# A nanobody against a Clostridium perfringens Mrr domain protein

The target is the restriction endonuclease type IV Mrr domain-containing protein from Clostridium perfringens.

Target sequence: MDDLDDRDFEIFCAEVFKKQGFKVFLTQETGDYGRDLIINDNIYVECKKFDENNSVGRPILQKLLGAMDMFNIEKGIVITTGKYSNTAKEAAKMSGKLILWDSKDLFKFLMADKKKAQKMIYR

Starting nanobody, numbered sequentially along the chain: QVQLVESGGGLVQAGDSLRLSCAASGRTSSRANTGWFRQALGKEREFVAVIFEIIRMMYYTDSVKGRFTISRDNAKNTVYLQMNSLKPEDTAVYYCARSSSGNILAFLAGLGIDYWGQGTQVTVSS

Predicted structure:
């Protein structure tokens, strides 16, 4: 049940990036080195469908950063329906490689025109 | 197969509150969008409020923001629309709508709706 919810969220996020004109590869759950989407061949995305009060912590970010380092990727995105802990926000700031989105950010991205959507990724 | 049954409509005065209910039979998917549209006499059906399950977000049309609240009781498989500070311009037939698709933009446009309720009349007198 939770696996279906998680996969549906990953697919939804892929569809949002496709709608905005990005090239999207949706990974398989097995053997995918801890990332859910690959955008334009050079951006890794991790999607976490959490309950409103649950927080994405530093370990989730470290896993994505590890995959990025393995494949020489300099930009990553984390997307959650939950919140981010203060330590996760701090880690993302120190890394300088991660964009952290919640549901409001994802919705803004969905509703944006393509020029604004590009700026939300490549600013 | 899913059936949606609305209730809670009626005749009220401006400033009053009403709570609409949408009871559903059948299974809900994690991609479901459940919400409310309304149609005033002589006008097109318009979006009012929705719960986007895929992103766990409630969303409202601008004219009802701050006055209406959408919520859900999963045990009863029921979605509610609490309507406070009602105005004469809120007068309409209110329809419950459900989509199995996670397509948010389609839902907001009233497209890709799998199930519509029969509608419940809300009349707000001045």
């Amino acid at each position: 049940m939770d696996d279906l919810d998680d996969r549906d969220f990953e697919i939804f996020c892929a569809e949002v990036f496709k709608k905005q004109g990005f090239k999207v590869f949706l990974t398989q759950e097995t053997g995918d080195y801890g990332r859910d989407l690959i955008i334009n061949d050079n951006i890794y995305v991790e999607c976490k469908k959490f309950d409103e009060n649950n927080s994405v912590g530093r370990p989730i970010l470290q896993k994505l950063l590890g995959a990025m380092d393995m494949f020489n990727i300099e930009k990553g995105i984390v997307i959650t329906t939950g919140k981010y802990s203060n330590t996760a926000k701090e880690a993302a700031k120190m890394s300088g490689k991660l964009i952290l989105w919640d549901s409001k950010d994802l919705f803004k991205f969905l509703m944006a025109d393509k020029k604004k959507a590009q700026k939300m990724i490549y600013r | 197969q899913v059936q949606l049954v609305e209730s809670g409509g009626g005749l009220v005065q401006a400033g009053d509150s009403l709570r609409l209910s949408c009871a559903a039979s059948g299974r809900t998917s994690s991609r479901a969008n459940t919400g409310w549209f309304r149609q005033a006499l002589g006008k097109e059906r318009e979006f009012v409020a929705v719960i986007f399950e895929i992103i766990r977000m409630m969303y409202y049309t601008d004219s009802v923001k701050g006055r209406f609240t959408i919520s859900r009781d999963n045990a009863k498989n029921t979605v509610y629309l609490q309507m406070n500070s009602l105005k004469p311009e809120d007068t309409a037939v209110y329809y419950c709508a459900r989509s199995s698709s996670g397509n948010i933009l389609a839902f907001l446009a009233g497209l890709g709706i799998d199930y519509w309720g029969q509608g419940t009349q809300v009349t707000v007198s001045s």

Nothing here is measured: all structures and effects on binding are a model's predictions.

## R to H at position 31, I to R at 54, Y to R at 59 and L to I at 108

What happens when these replacements, spread over all three CDR loops, are made together?

Predicted binding is far weaker than for the starting design, which is kept. Originally, binder R31 lies against target D8, I54 against D8 and F12, Y59 against F107, and L108 against M111. The variant cannot be placed reliably, so its contacts are unknown. Charged arginines may suit the hydrophobic patch around target F12 and F107 poorly, but no single replacement can be blamed.

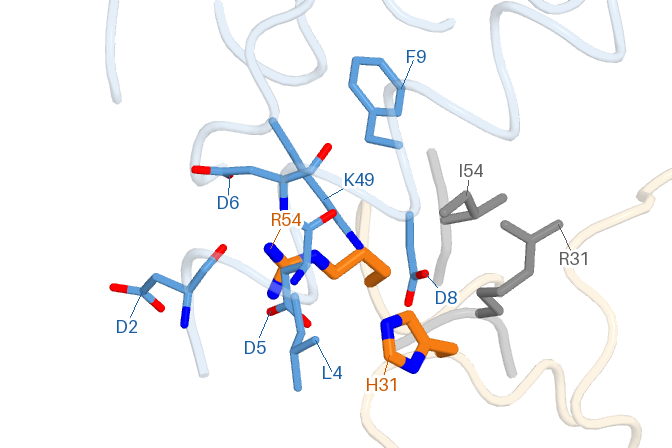
I to R at position 54 and R to H at 31, overlaid on the earlier pose near target D5, D8 and F9, with old side chains gray, new ones orange and target residues blue. Throughout, dashed lines are the polar contacts of just the one model drawn; the text counts only contacts that most of the models share.

## M to I at position 57

How does a branched side chain fare at this CDR2 position?

Predicted binding is essentially unchanged, so M57 stays. The methionine rests on target F107, and isoleucine keeps that contact while reaching S103 and K104. Next door, binder R56 rearranges and loses its salt bridge to target D51. Either hydrophobic side chain seems adequate for covering F107.

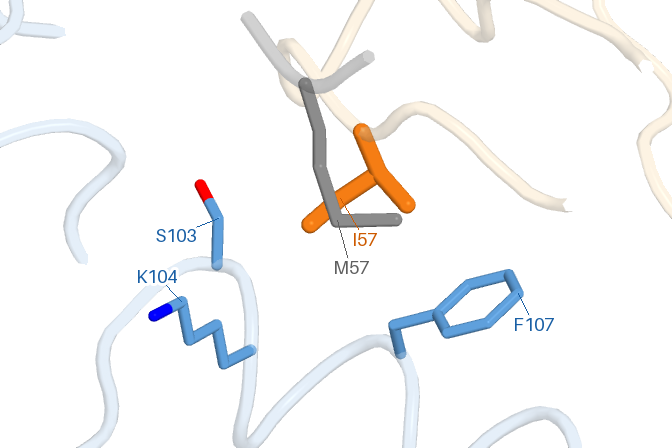
M to I at position 57, beside target S103, K104 and F107.

## S to A at position 30, F to Y at 52, R to G at 56 and I to L at 104

What is the combined effect of these replacements across the CDRs?

They are predicted to weaken binding greatly, and the starting design remains the best so far. In that design, binder S30 hydrogen-bonds to target D5 and D8, F52 touches F107, and I104 touches F12 and L110. Binder R56 forms a salt bridge with target D51 and a hydrogen bond to the backbone of F50. No dependable pose emerges for the variant. Alanine and glycine cannot make those side-chain bonds, which may contribute, though the effects cannot be separated.

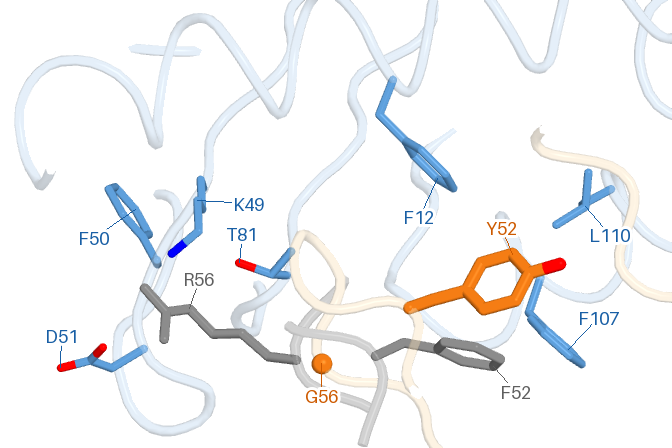
R to G at position 56 and F to Y at 52, with target F12, F50, D51 and F107.

## I to L at position 104

What does this CDR3 replacement do by itself?

Predicted binding is weaker, and I104 is retained. Isoleucine contacts target F12 and L110, whereas leucine contacts F107 and L110. Binder R56 also loses its salt bridge to target D51, but that happened without penalty in the position 57 variant. Reduced cover of F12 in this setting is a more plausible cost.

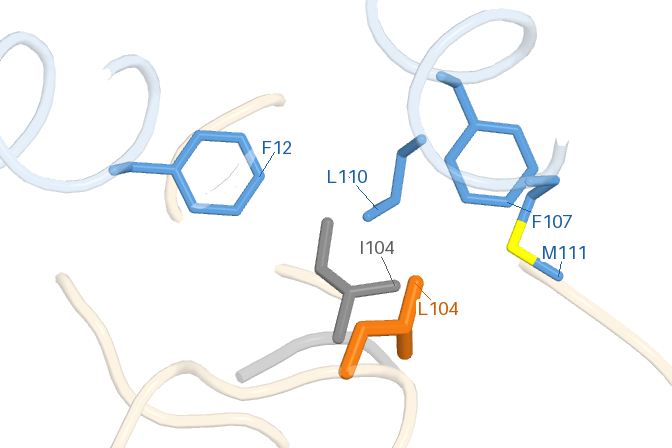
I to L at position 104, among target F12, F107, L110 and M111.

## S to R at position 30, F to V at 52, I to F at 54 and I to L at 104

How does leucine at 104 fare alongside these CDR1 and CDR2 replacements?

Together they are predicted to strengthen binding, and this variant becomes the best design so far. The nanobody shifts on the target. Binder R30 forms a salt bridge with target E15 in place of the serine's hydrogen bonds to D5 and D8, while binder R31 gains salt bridges to D2 and D3.

Binder F54 spreads over target L4 and F9 as well as the D8 and F12 that isoleucine touched. Binder V52 keeps the contact with F107, and L104 now meets F107, L110 and M111. Charge pairing and broader hydrophobic cover could both help, but the gain belongs to the set.

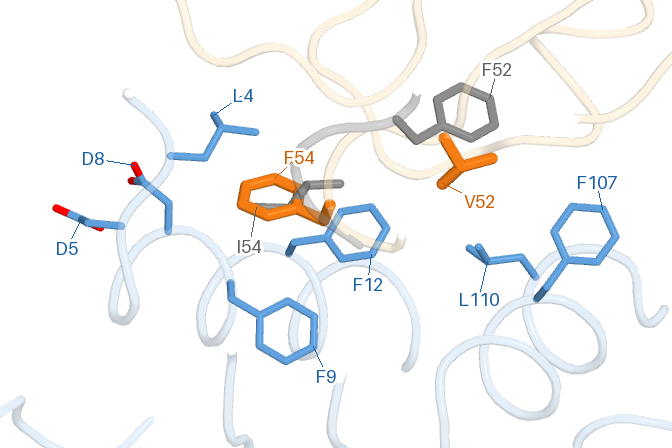
I to F at position 54 and F to V at 52, with target L4, F9, F12 and F107.

## F to I at position 54

What follows from returning only this CDR2 residue to isoleucine?

Predicted binding is much weaker, so F54 stays. Isoleucine touches the same target residues, L4, D8, F9 and F12, but binder R30 loses its salt bridge to E15, and R31 trades D2 and D3 for D8. The aromatic ring probably fills this site better and may hold the nanobody where CDR1 can pair its charges.

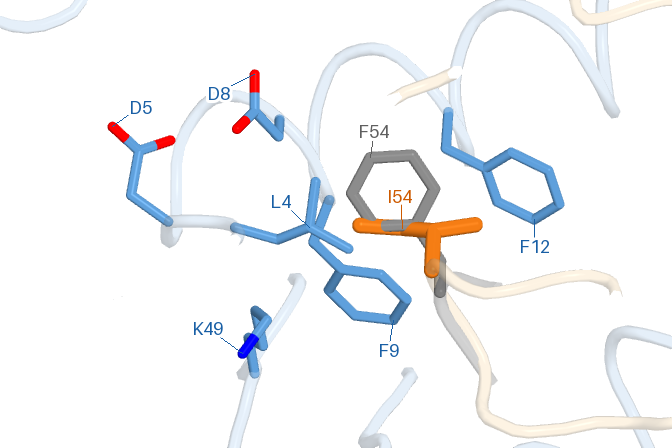
F to I at position 54, against target L4, D8, F9 and F12.

## R to Q at position 56

What does a neutral polar side chain do at this point in CDR2?

It is predicted to weaken binding sharply, and R56 is kept. In the best design so far, the arginine hydrogen-bonds to the backbone of target T81. With glutamine, the model finds no trustworthy pose. Arginine's reach or its charge near target D51 and E52 may matter, but that hydrogen bond hardly explains so large an effect.

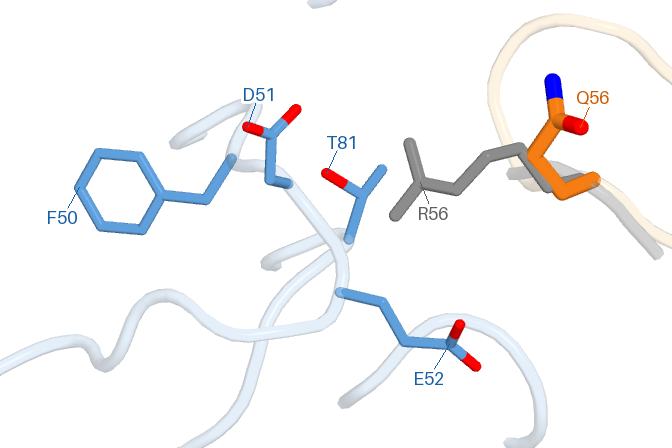
R to Q at position 56, near target D51, E52 and T81.

## N to D at position 103

How does a negative charge here in CDR3 affect the design?

Predicted binding is stronger, and D103 joins the best design so far. Asparagine already lies against target K19. Aspartate, nearly the same shape, keeps that contact and adds a salt bridge to the lysine. This likely accounts for the gain, even though binder R31 loses its salt bridge to target D2.

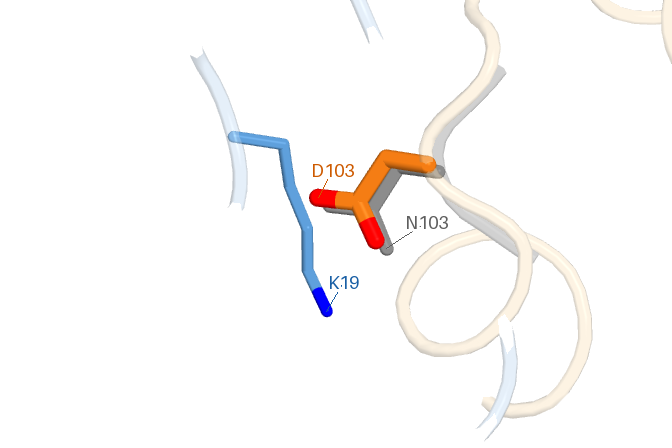
N to D at position 103, beside target K19.

## L to F at position 108

What comes of an aromatic ring at this CDR3 position?

Binding is predicted to be far weaker, so L108 remains. Both side chains rest on target M111, but with phenylalanine, binder L105 loses its own contact with M111. The ring finds no new partner and may disturb the loop in this design, although the contacts explain the size of the drop poorly.

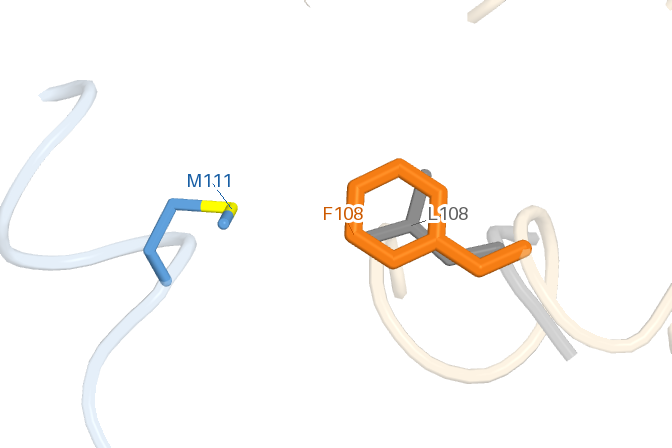
L to F at position 108, against target M111.

## G to V at position 102

What happens when this CDR3 glycine acquires a side chain?

Predicted binding stays about level, and G102 is kept. Glycine only grazes target F12, E15, V16 and L110, while valine settles against F12, E15, V16 and K19. Binder A32 meanwhile loses contact with F12, so the new packing may simply displace the old.

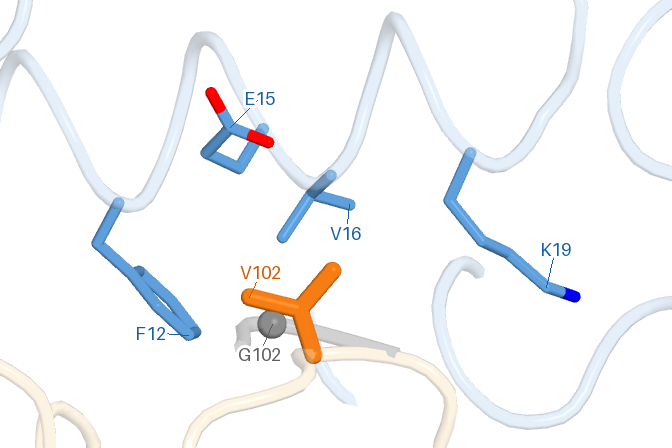
G to V at position 102, with target F12, E15, V16 and K19.

## S to N at position 29

Does a larger polar residue here in CDR1 make a difference?

Predicted binding hardly moves, so S29 stays. Serine brushes target D3 and D8, and asparagine brushes L4 and D8. Neither engages the target closely, which suggests a peripheral position.

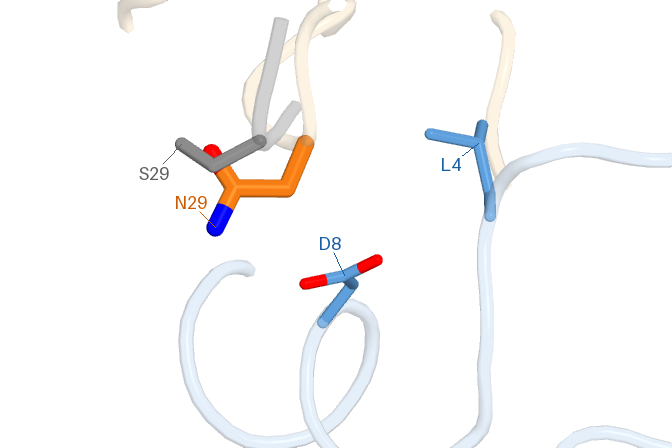
S to N at position 29, near target L4 and D8.

## A to F at position 32

How does the design respond to a much larger side chain at this CDR1 position?

The replacement is predicted to strengthen binding, and F32 is carried forward in the best design so far. Alanine touches only target F12, while phenylalanine lies against both F12 and E15. The ring probably fills spare room along this helix, burying more surface without costing other contacts.

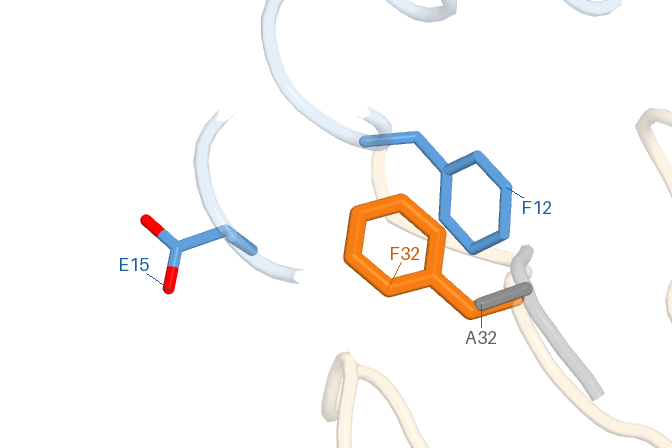
A to F at position 32, against target F12 and E15.

## G to R at position 102

What does a long, positive side chain do at this CDR3 position?

Predicted binding is far weaker, and glycine stays. Where glycine skims target E15, V16, K19 and L110, arginine presses on I11, F12 and E15 and forms a salt bridge with E15. However, binder R30 switches from E15 to D8, and R31 loses D3 and L4. The new arginine appears to compete for a partner already in use, unsettling CDR1 in a way the smaller, neutral valine did not.

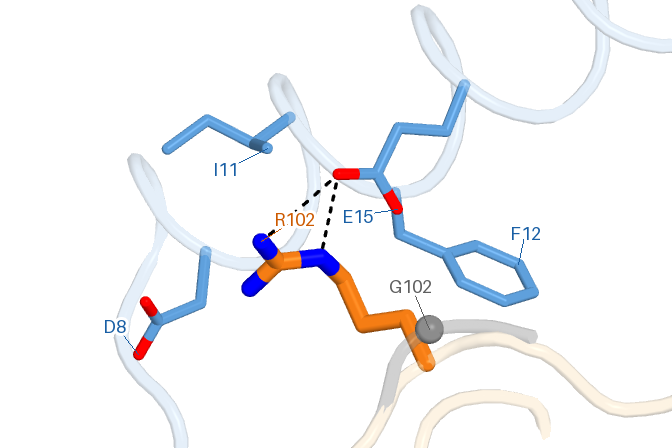
G to R at position 102, with the earlier binder overlaid on the variant's pose near target I11, F12 and E15.

## M to I at position 57, with F32 present

How does this CDR2 replacement fare in the current design?

Again, predicted binding is about the same, and M57 is retained. Isoleucine preserves methionine's contact with target F107 and adds S103. Covering the aromatic ring seems to be enough, with little to gain from its polar neighbor.

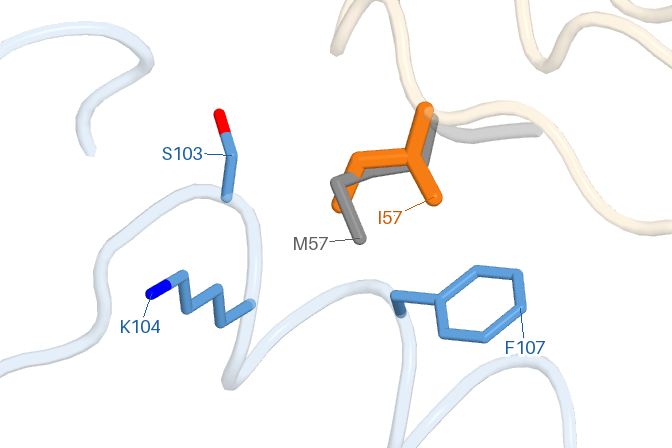
M to I at position 57, with target S103, K104 and F107.

## L to F at position 108, with F32 present

What does this CDR3 replacement do in the current design?

This time predicted binding is essentially unchanged, and L108 stays. Either residue contacts target M111, and binder L105 now keeps its contact too. The earlier penalty may therefore depend on the rest of the design, or reflect uncertainty in the model. Phenylalanine offers no advantage in either setting.

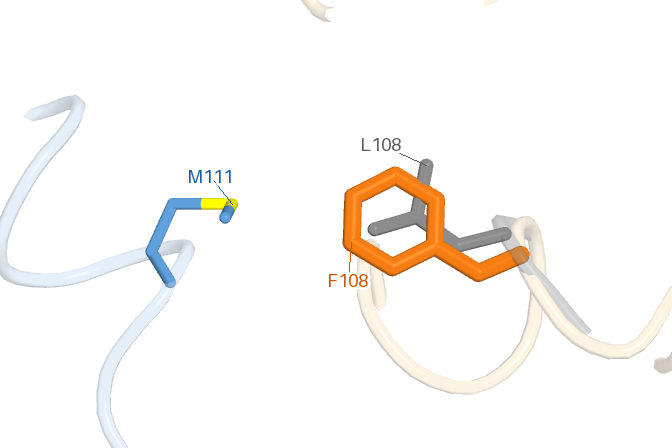
L to F at position 108, beside target M111.

## G to T at position 26, V to S at 52, F to I at 54 and L to I at 104

What results from making these replacements across the CDRs at once?

They are predicted to weaken binding greatly, and none is kept. Binder position 26 has no consistent target contact with either residue. V52 lies against target F12 and F107, whereas serine only grazes F12. I54 touches the same residues as F54, but I104 lacks leucine's contact with M111. Binder L108 also loses M111, and R30 loses its salt bridge to E15.

Isoleucine at 54 was costly alone and probably contributes here. Thinner hydrophobic cover at 52 and 104 may add to the loss.

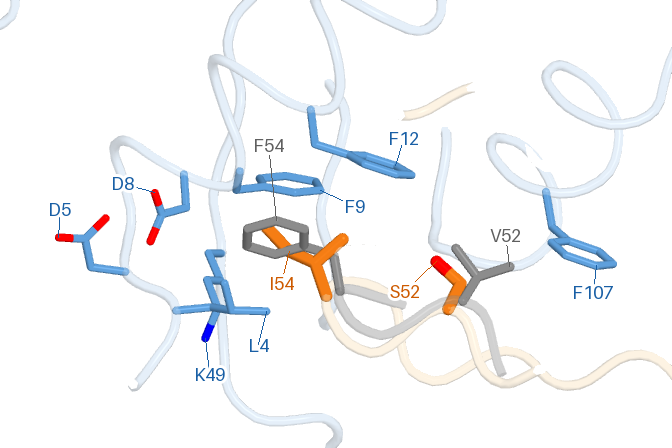
F to I at position 54 and V to S at 52, with target L4, F9, F12 and F107.

## S to T at position 29

What does an extra methyl group do at this CDR1 position?

It leaves predicted binding about where it was, so S29 remains. Serine lightly touches target L4 and D8, and threonine adds only a glancing contact with D3. As with asparagine, the side chain seems too peripheral to matter.

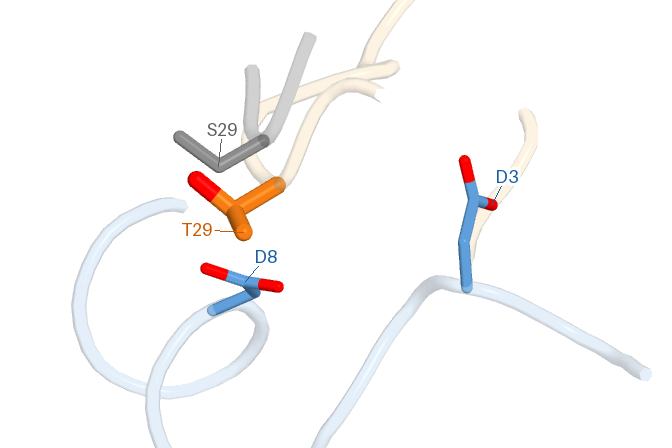
S to T at position 29, near target D3 and D8.

## The best design overall

The best design carries S to R at position 30, A to F at 32, F to V at 52, I to F at 54, N to D at 103 and I to L at 104. Its predicted binding is far stronger than the starting design's, and its interface is modelled with confidence.

Final sequence: QVQLVESGGGLVQAGDSLRLSCAASGRTSRRFNTGWFRQALGKEREFVAVIVEFIRMMYYTDSVKGRFTISRDNAKNTVYLQMNSLKPEDTAVYYCARSSSGDLLAFLAGLGIDYWGQGTQVTVSS

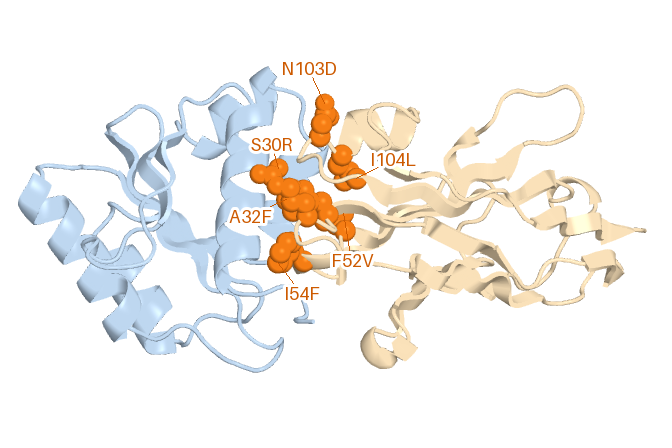
The final complex, with the target pale blue, the binder pale orange and side chains that differ from the start as orange spheres.

## What this target wants from a binder

The predictions favor broad hydrophobic cover of the target's helices. Phenylalanines at binder positions 32 and 54 flank target F12, with F54 also reaching L4 and F9, and single replacements support both. Binder V52, I55, M57, Y59, L104, L105 and L108 cover the patch formed by target F107, L110 and M111, though several were never varied alone.

Around this core, the predictions favor complementary charges: binder D103 with target K19, R30 with E15, and R31 with D3. They also favor keeping arginine at binder position 56, although it makes no clear contact in the final model.

Small polar residues are interchangeable at binder position 29, as are methionine and isoleucine at 57, and glycine and valine at 102 where tested. The predictions argue against isoleucine at 54, glutamine at 56 and an arginine at 102 that competes for target E15. Phenylalanine at 108 is neutral at best, and leucine at 104 is supported only together with the replacements at 30, 52 and 54.